Engineer: The target is subunit F of a bacterial V-type ATP synthase: MKIAIIGEKDAILGFSALGIETYPVTDAKEAGERLKNLTQNRDYATIYLTESLSSQIKELITELSDFSNIVVIPGRGESLGLARERLKKISEKALGTDVLSNEE

The starting binder is a nanobody: QVQLVESGGGSVQAGGSLRLSCAASGRTSDLKYVAWFRQAPGKERENVAVIRIKSGSTYYAESVKGRFTISRDNAKNTVYLQMNSLKPEDTAVYYCAATRFNYLFPDPEENYDYWGQGTQVTVSS

Computed backbone of the complex, before any changes:
């Protein structure tokens, strides 16, 4: 099972260096289309989406969350750096996520 | 819409215990996380604990680890905060909050869409 990240190019390109599938998008419409496409593909344990895009497509996320694990991540600043560290650990263990523990 | 109602607040001596309840009503089936936040006088509101409704997984702020326990009763749509070994610095208004979205970092208050009215907890020395 794989993981993917949808988000703004500048926010998510650093994740590709970790071997995580990145899907840069330019706006919320494109983010929604990508999210629909990835949720139809059952190969993804988790689909990550940057907060700024998620805020614009909340109803779509609600609809798709019954079919896929969609997790919102920060898209800028120090929080994005912490997200990169967390996802590096997750990617190395090849696990789906329980996002409640900083050490898991 | 979801409505959250806290109860169980009150006054207690340091070292004592209290149990807060957060009763949820409305469209509760979509909720992903329920959390407790607190705000002491003159301070910013801070996360205390989070529970993921589906799995029961929990998160705690460092200041309360080992003393507080968040738990759920899904049949009653209720989340609890058991507060043991209370200290005067735990004095605050405690708020229940909920979100229908999964977040990598569940502690920022900005992630929560639904909020209760708050319940006062006072710990005297």
């Amino acid at each position: 099972m794989k993981i993917a990240i949808i988000g703004e190019k500048d926010a998510i390109l650093g994740f590709s260096a970790l071997g995580i599938e990145t899907y840069p998008v330019t706006d919320a419409k494109e983010a929604g289309e990508r999210l629909k496409n990835l949720t139809q593909n059952r190969d993804y344990a988790t689909i990550y989406l940057t907060e700024s895009l998620s805020s614009q497509i909340k109803e779509l996320i609600t609809e798709l969350s019954d079919f896929s694990n969609i997790v919102v991540i920060p898209g800028r600043g120090e929080s994005l750096g912490l997200a990169r560290e967390r996802l590096k650990k997750i990617s190395e263990k090849a696990l789906g996520t329980d996002v409640l523990s900083n050490e898991e | 819409q979801v409505q959250l109602v806290e109860s169980g607040g009150g006054s207690v001596q340091a070292g004592g215990s209290l149990r807060l309840s957060c009763a949820a009503s409305g469209r509760t089936s979509d909720l992903k996380y329920v959390a407790w936040f607190r705000q002491a006088p003159g301070k910013e509101r801070e996360n205390v604990a989070v529970i993921r409704i589906k799995s029961g997984s929990t998160y705690y702020a460092e200041s309360v680890k080992g003393r507080f326990t968040i738990s759920r009763d899904n049949a009653k749509n209720t989340v609890y905060l058991q507060m043991n070994s209370l200290k005067p610095e735990d004095t605050a208004v405690y708020y229940c909050a909920a979100t229908r979205f999964n977040y990598l970092f569940p502690d920022p208050e900005e992630n929560y869409d639904y909020w209760g009215q708050g319940t006062q907890v006072t710990v005297s020395s």

How does it sit on the target?

Analyst: Every structure here is a prediction, and every binding outcome is computed from those structures rather than measured. Numbering runs sequentially along each chain, not by an antibody scheme.

The binder's CDR3 lies along a target strand, with N102 and L104 making backbone hydrogen bonds to target V72. Binder F101 rests against target K58 and I61, while L104 and F105 reach the helix bearing target A83. Binder R100 and D113 form salt bridges with target E59 and K58, respectively. Binder Y33, V50, R52, S57 and P106 gather around target L100, which lies in a loop.

Engineer: The first step is Y59R, in CDR2. Does this variant lose affinity for the target?

Analyst: No, predicted affinity is preserved. The tyrosine only grazes target L100, whereas the arginine lies against it, and binder R52 picks up a salt bridge with target D98. These additions bring no clear benefit, so the starting design remains the current lead.

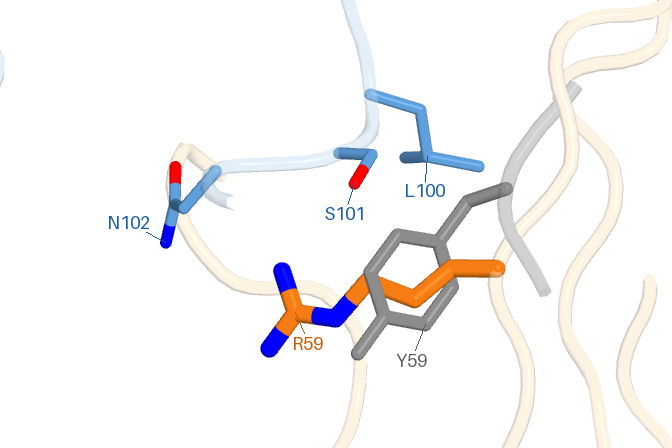
Y59R beside target L100, S101 and N102, with the old side chain in gray, the new one in orange and target residues in blue. Each close-up shows one of several predicted models, with close polar atoms joined by dashes; some don't hold up in repeat predictions, and the text doesn't count them.

Engineer: Will R52Q/Y103K let the binder engage the target more strongly?

Analyst: No, far less strongly, by prediction. In the current lead, CDR2's R52 rests on target L100 and CDR3's Y103 on target V72. The variant has no reliable placement on the target, so there are no new contacts to read. With both mutations made together, this step can't assign the blame, and neither is kept.

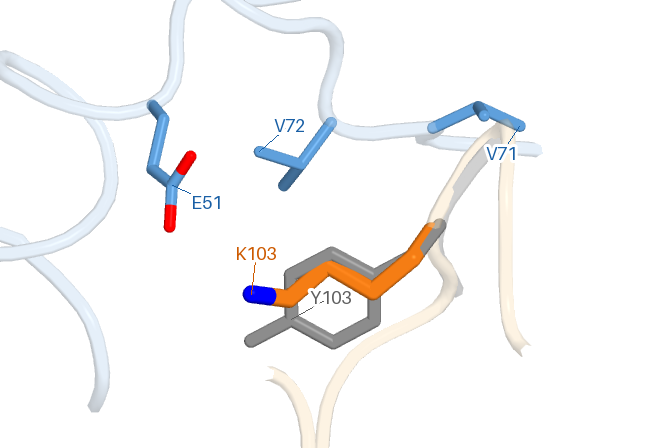
Y103K with target E51, V71 and V72.

Engineer: Is N102P/Y103F, both in CDR3, an upgrade?

Analyst: No, it is a large predicted downgrade. Proline keeps the backbone bond to target V72, but gives up asparagine's hydrogen bond to N69 and contact with V71, leaning on I61 and I70 instead. The phenylalanine still meets V72 and adds target E51. Elsewhere, binder R100 loses target E59, L104 loses R86, and R52 loses target L100. The loop appears to reseat, though either mutation could be responsible. Both are dropped.

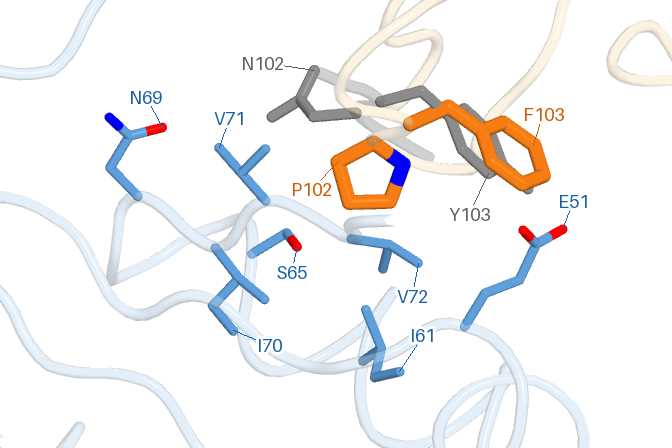
N102P/Y103F among target E51, I61, S65 and N69 through V72.

Engineer: Does Y103V weaken or strengthen binding?

Analyst: It weakens predicted binding severely. The tyrosine's contact with target V72 gives way to a complex that can't be modelled with confidence. Valine is hydrophobic but short, so greasiness alone seems unable to stand in for the ring. Y103 stays.

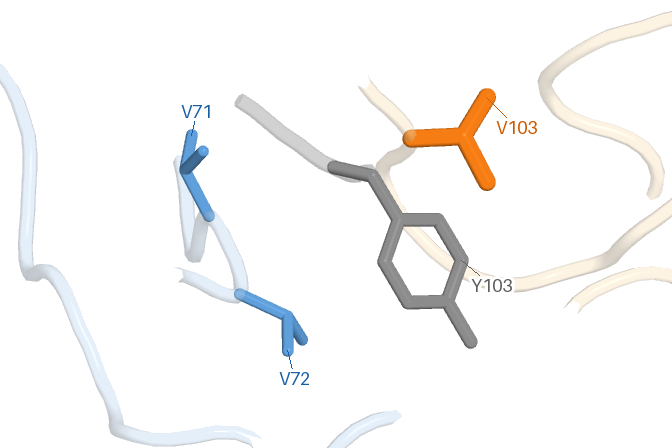
Y103V laid onto the earlier design's pose, beside target V71 and V72.

Engineer: Explain how Y103K alone changes binding.

Analyst: It badly erodes predicted binding, and again no dependable pose emerges. Lysine has length, but its flexible, charged chain is probably a poor replacement for a flat ring against target V72. This mutation is enough to account for the R52Q/Y103K result, leaving R52Q's own effect unknown. The current lead is unchanged.

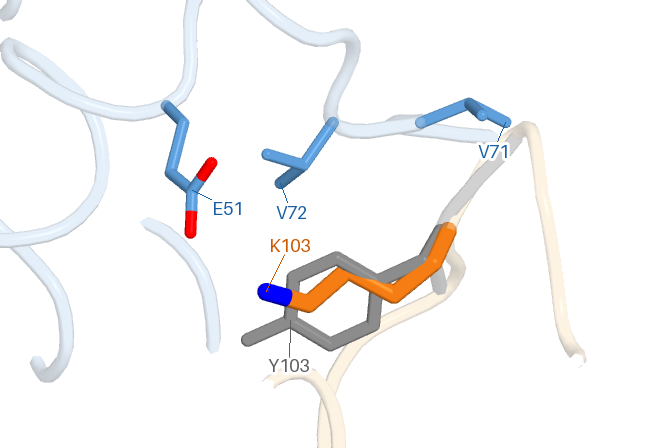
The single mutation Y103K near target E51, V71 and V72.

Engineer: Does the T58R variant lose affinity?

Analyst: No, computed affinity holds about level. Threonine and arginine alike merely brush target L100 from this CDR2 position. The added charge finds no partner, and the mutation isn't carried forward.

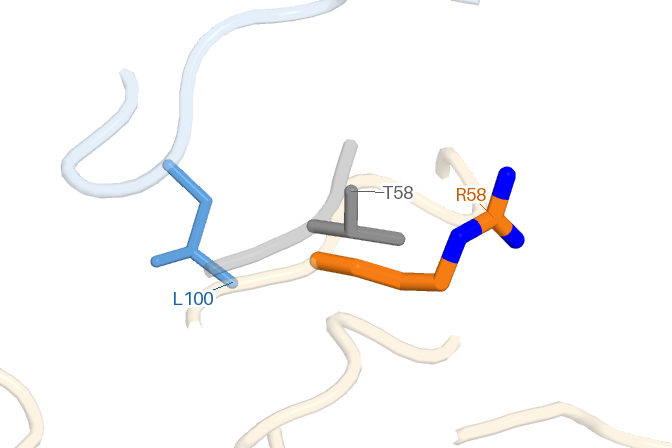
T58R and target L100.

Engineer: Will N102Y let the binder engage the target more strongly?

Analyst: Yes, more strongly in the prediction. Tyrosine retains the contact with target V71 and the backbone bond to V72, while asparagine's hydrogen bond to target N69 disappears. That bond is evidently dispensable. A broad ring may cover the hydrophobic valine better, although no new contact appears to explain the gain. The N102Y variant becomes the current lead.

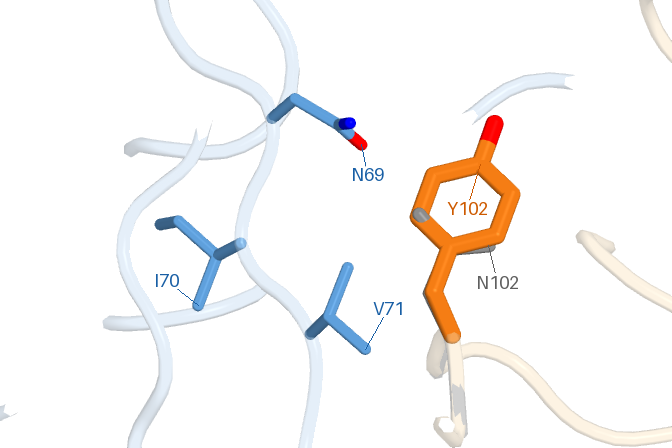
N102Y alongside target N69, I70 and V71.

Engineer: Is Y102P an upgrade on that?

Analyst: No, the prediction is a steep downgrade. As before, proline trades target V71 for I61 and I70 while keeping the backbone bond to V72. Binder L104 and F105 both lose target R86, and D113 loses its salt bridge with target K58. Proline restricts the backbone and has no amide hydrogen, so it plausibly distorts how CDR3 lies along the strand. It does this damage without Y103F, and Y102 stays.

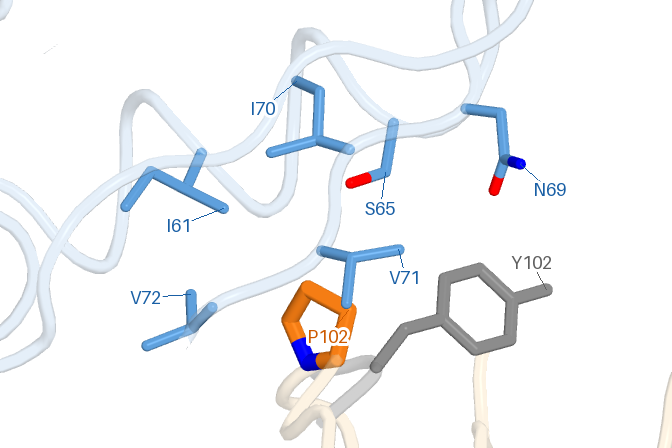
Y102P among target I61, S65 and N69 through V72.

Engineer: Does F101L weaken or strengthen binding?

Analyst: It strengthens modelled binding. Like phenylalanine, leucine rests on target K58 and I61, but it also reaches V72. A smaller, branched side chain may fit better between that helix and the strand. CDR1 joins in too, with binder R27 forming a salt bridge to target E59 and D30 meeting target T62. The current lead now carries F101L/N102Y.

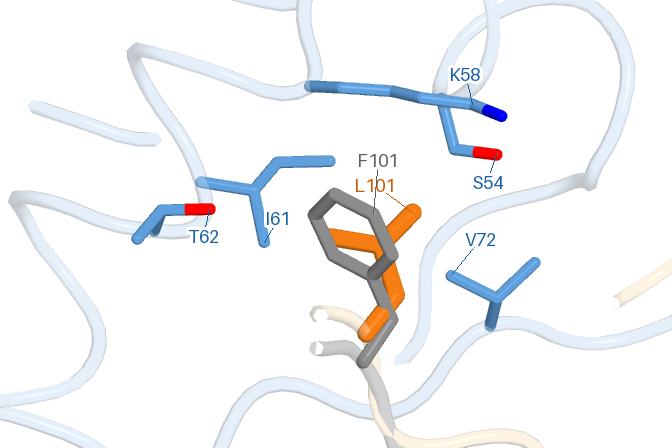
F101L with target S54, K58, I61, T62 and V72.

Engineer: How does L104A change binding?

Analyst: It sharply erodes predicted binding. Alanine preserves the backbone bond to target V72 and the contact with I73, but falls short of A83 and R86, which leucine reaches. The likely cost is unfilled space between the target's strand and helix, for which backbone pairing can't compensate. L104 is retained.

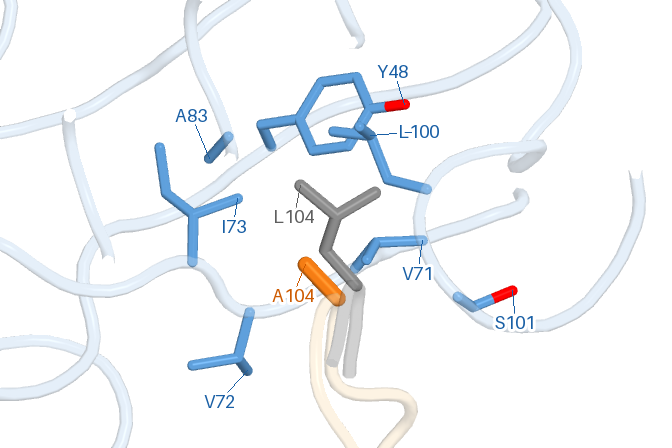
L104A amid target Y48, V71, V72, I73, A83, L100 and S101.

Engineer: Does the F105L variant lose affinity?

Analyst: Yes, affinity is predicted to fall. Leucine keeps target P74 and A83, loses L82, and picks up S79 and R86, while binder L104 adds a backbone hydrogen bond to R86. Despite these additions, the flat ring seems to suit the surface across P74 and L82 better. F105 stays.

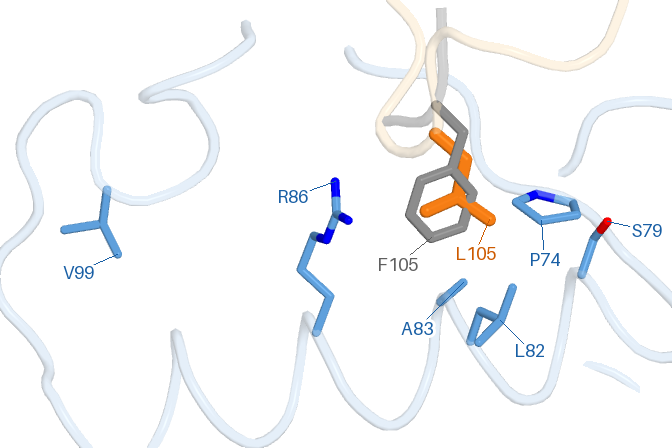
F105L against target P74, S79, L82, A83, R86 and V99.

Engineer: Will L104Y let the binder engage the target more strongly?

Analyst: No, it is expected to engage less strongly. Tyrosine keeps leucine's contacts and extends to target L87, T97, D98 and V99, with a new backbone bond to V99. Binder R100 also meets target T62. The wider reach doesn't explain the decline, but a rigid ring with a polar tip may sit awkwardly in this largely hydrophobic space. The current lead keeps leucine.

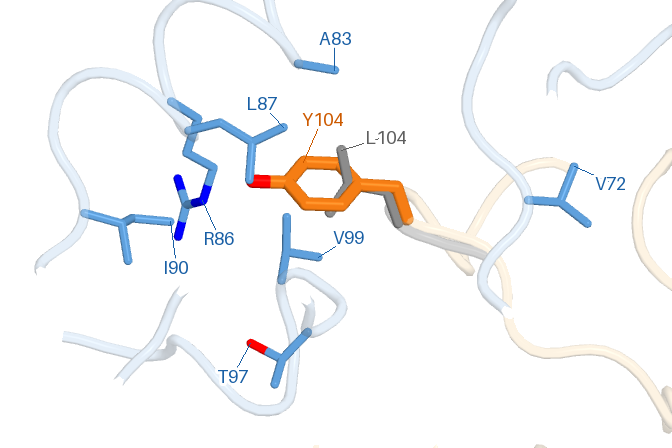
L104Y with target V72, A83, R86, L87, I90, T97 and V99.

Engineer: Is Y103V an upgrade now that its neighbors are L101 and Y102?

Analyst: No, it remains a major predicted downgrade. This time there is a pose to inspect, in which valine only skims target V71 and V72, where tyrosine sits firmly on V72. That fits the idea that valine is too short, and Y103 is kept.

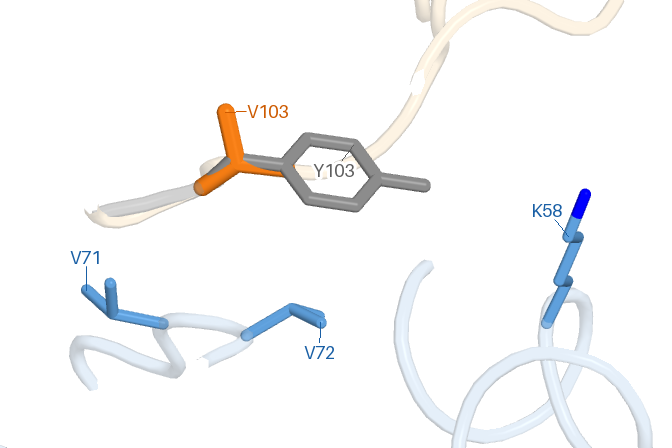
Y103V near target K58, V71 and V72.

Engineer: Does R27S, in CDR1, weaken or strengthen binding?

Analyst: Neither; predicted binding is steady. The salt bridge to target E59 goes, and serine makes no lasting contact. Exposed charge pairs often contribute little because water competes for them, and this one may not be why F101L helps. The current lead stands.

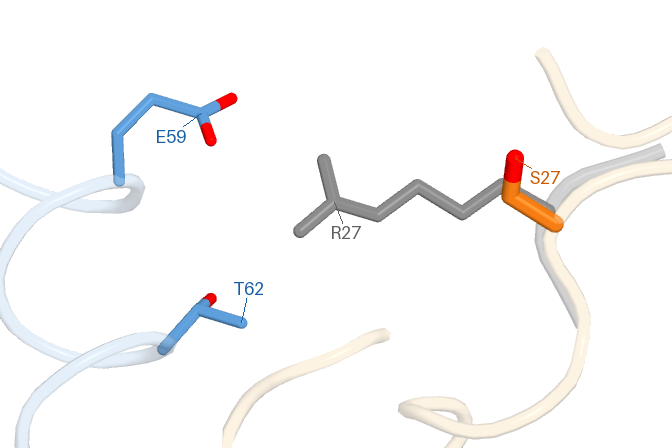
R27S with target E59 and T62.

Engineer: What does L101F/Y103H do to binding?

Analyst: It erodes computed binding. The restored phenylalanine holds target K58 and I61 but loses V72, while histidine keeps tyrosine's contact with V72. Undoing F101L could explain the decline, so histidine's own effect is unclear. The loss is milder than with valine or lysine at 103, which hints that a ring matters there. Neither mutation is adopted.

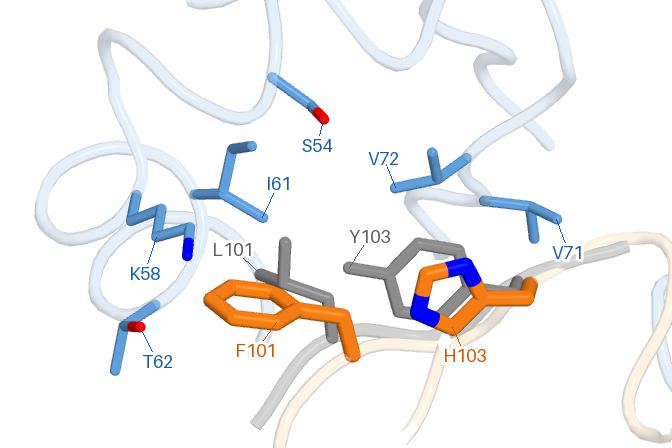
L101F/Y103H among target S54, K58, I61, T62, V71 and V72.

Engineer: Does the I51V variant lose affinity?

Analyst: No, modelled affinity is much the same. This CDR2 isoleucine has only a glancing contact with target L100, and valine has no consistent one. There seems to be little to lose, and the current lead keeps I51.

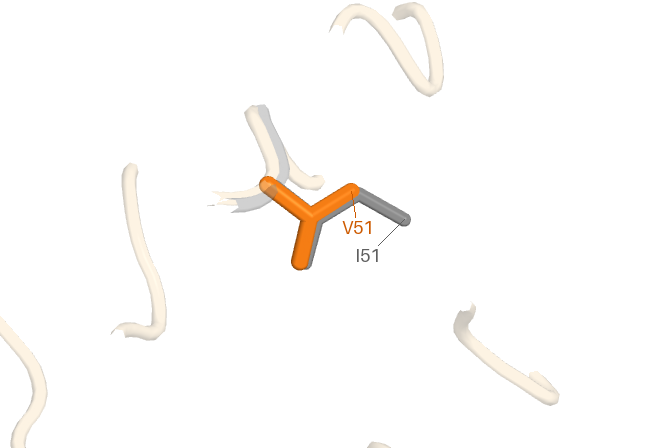
I51V, with no target residue close enough to be drawn.

Engineer: Will R100A, in CDR3, let the binder engage the target more strongly?

Analyst: No, about as strongly, as predicted. The arginine's salt bridge with target E59 is replaced by a faint touch on T62. Either arginine paired with E59 can thus be removed singly at little apparent cost. Without a gain, R100 remains.

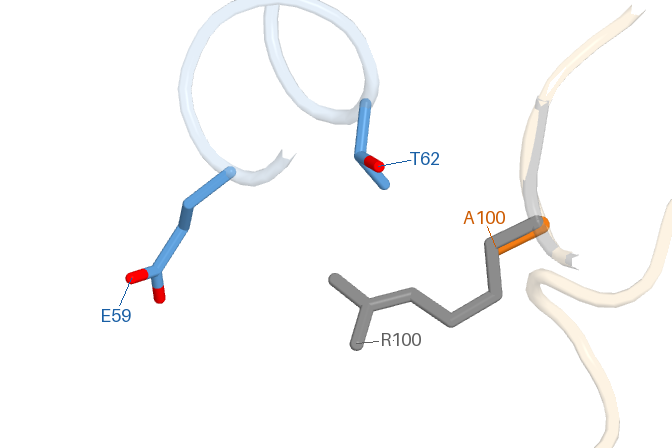
R100A near target E59 and T62.

Engineer: Is Y33E/L104M an upgrade?

Analyst: Yes, a predicted upgrade. Methionine keeps the backbone bond to target V72 and the contacts with I73, A83 and R86, then adds Y48, L87 and a backbone hydrogen bond to R86. In CDR1, glutamate largely gives up tyrosine's contact with target L100. Binder S55 and S57 gain hydrogen bonds to target D98, while R27 loses E59. A long, flexible, nonpolar chain may fill the space that alanine leaves empty and tyrosine fits poorly, but neither mutation is tested alone, so the credit can't be divided. Both are carried forward.

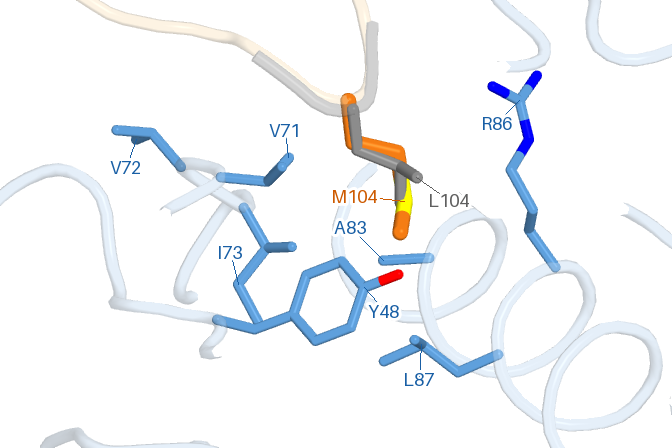
L104M amid target Y48, V71, V72, I73, A83, R86 and L87.

Engineer: Which design comes out best overall?

Analyst: The one carrying Y33E/F101L/N102Y/L104M. It is predicted to bind far better than the start, with a confidently modelled interface.

Its sequence is: QVQLVESGGGSVQAGGSLRLSCAASGRTSDLKEVAWFRQAPGKERENVAVIRIKSGSTYYAESVKGRFTISRDNAKNTVYLQMNSLKPEDTAVYYCAATRLYYMFPDPEENYDYWGQGTQVTVSS

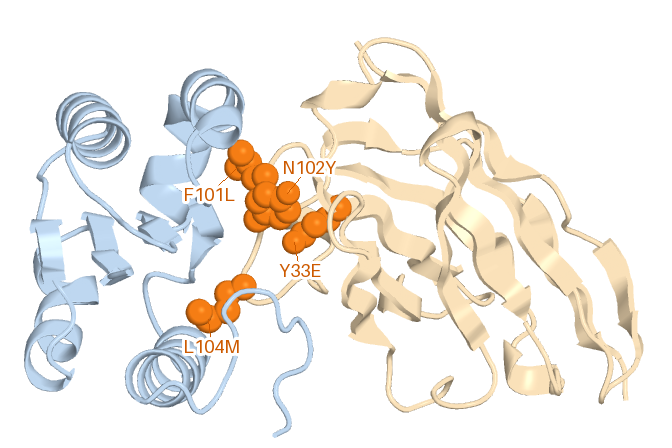
The whole final complex, with the target in pale blue, the binder in pale orange and side chains that differ from the start as orange spheres.

Engineer: So what does this target want from a binder?

Analyst: The predictions favor a CDR3 whose backbone pairs with target V72, with binder positions 101 to 105 carrying the interface. They prefer leucine at 101 against target K58, I61 and V72, tyrosine at 102 over V71, and tyrosine at 103 on V72. Position 104 suits a sizeable, flexible, nonpolar chain between I73 and the A83 helix, either leucine or, alongside E33, methionine. Phenylalanine at 105 covers target P74 and L82.

They disfavor proline at 102, valine or lysine at 103, alanine or tyrosine at 104, and leucine at 105. Single changes at binder positions 27, 51, 58, 59 and 100 make little computed difference. Here the predictions reward well-fitted hydrophobic side chains along the strand more than extra charges or sheer breadth of contact.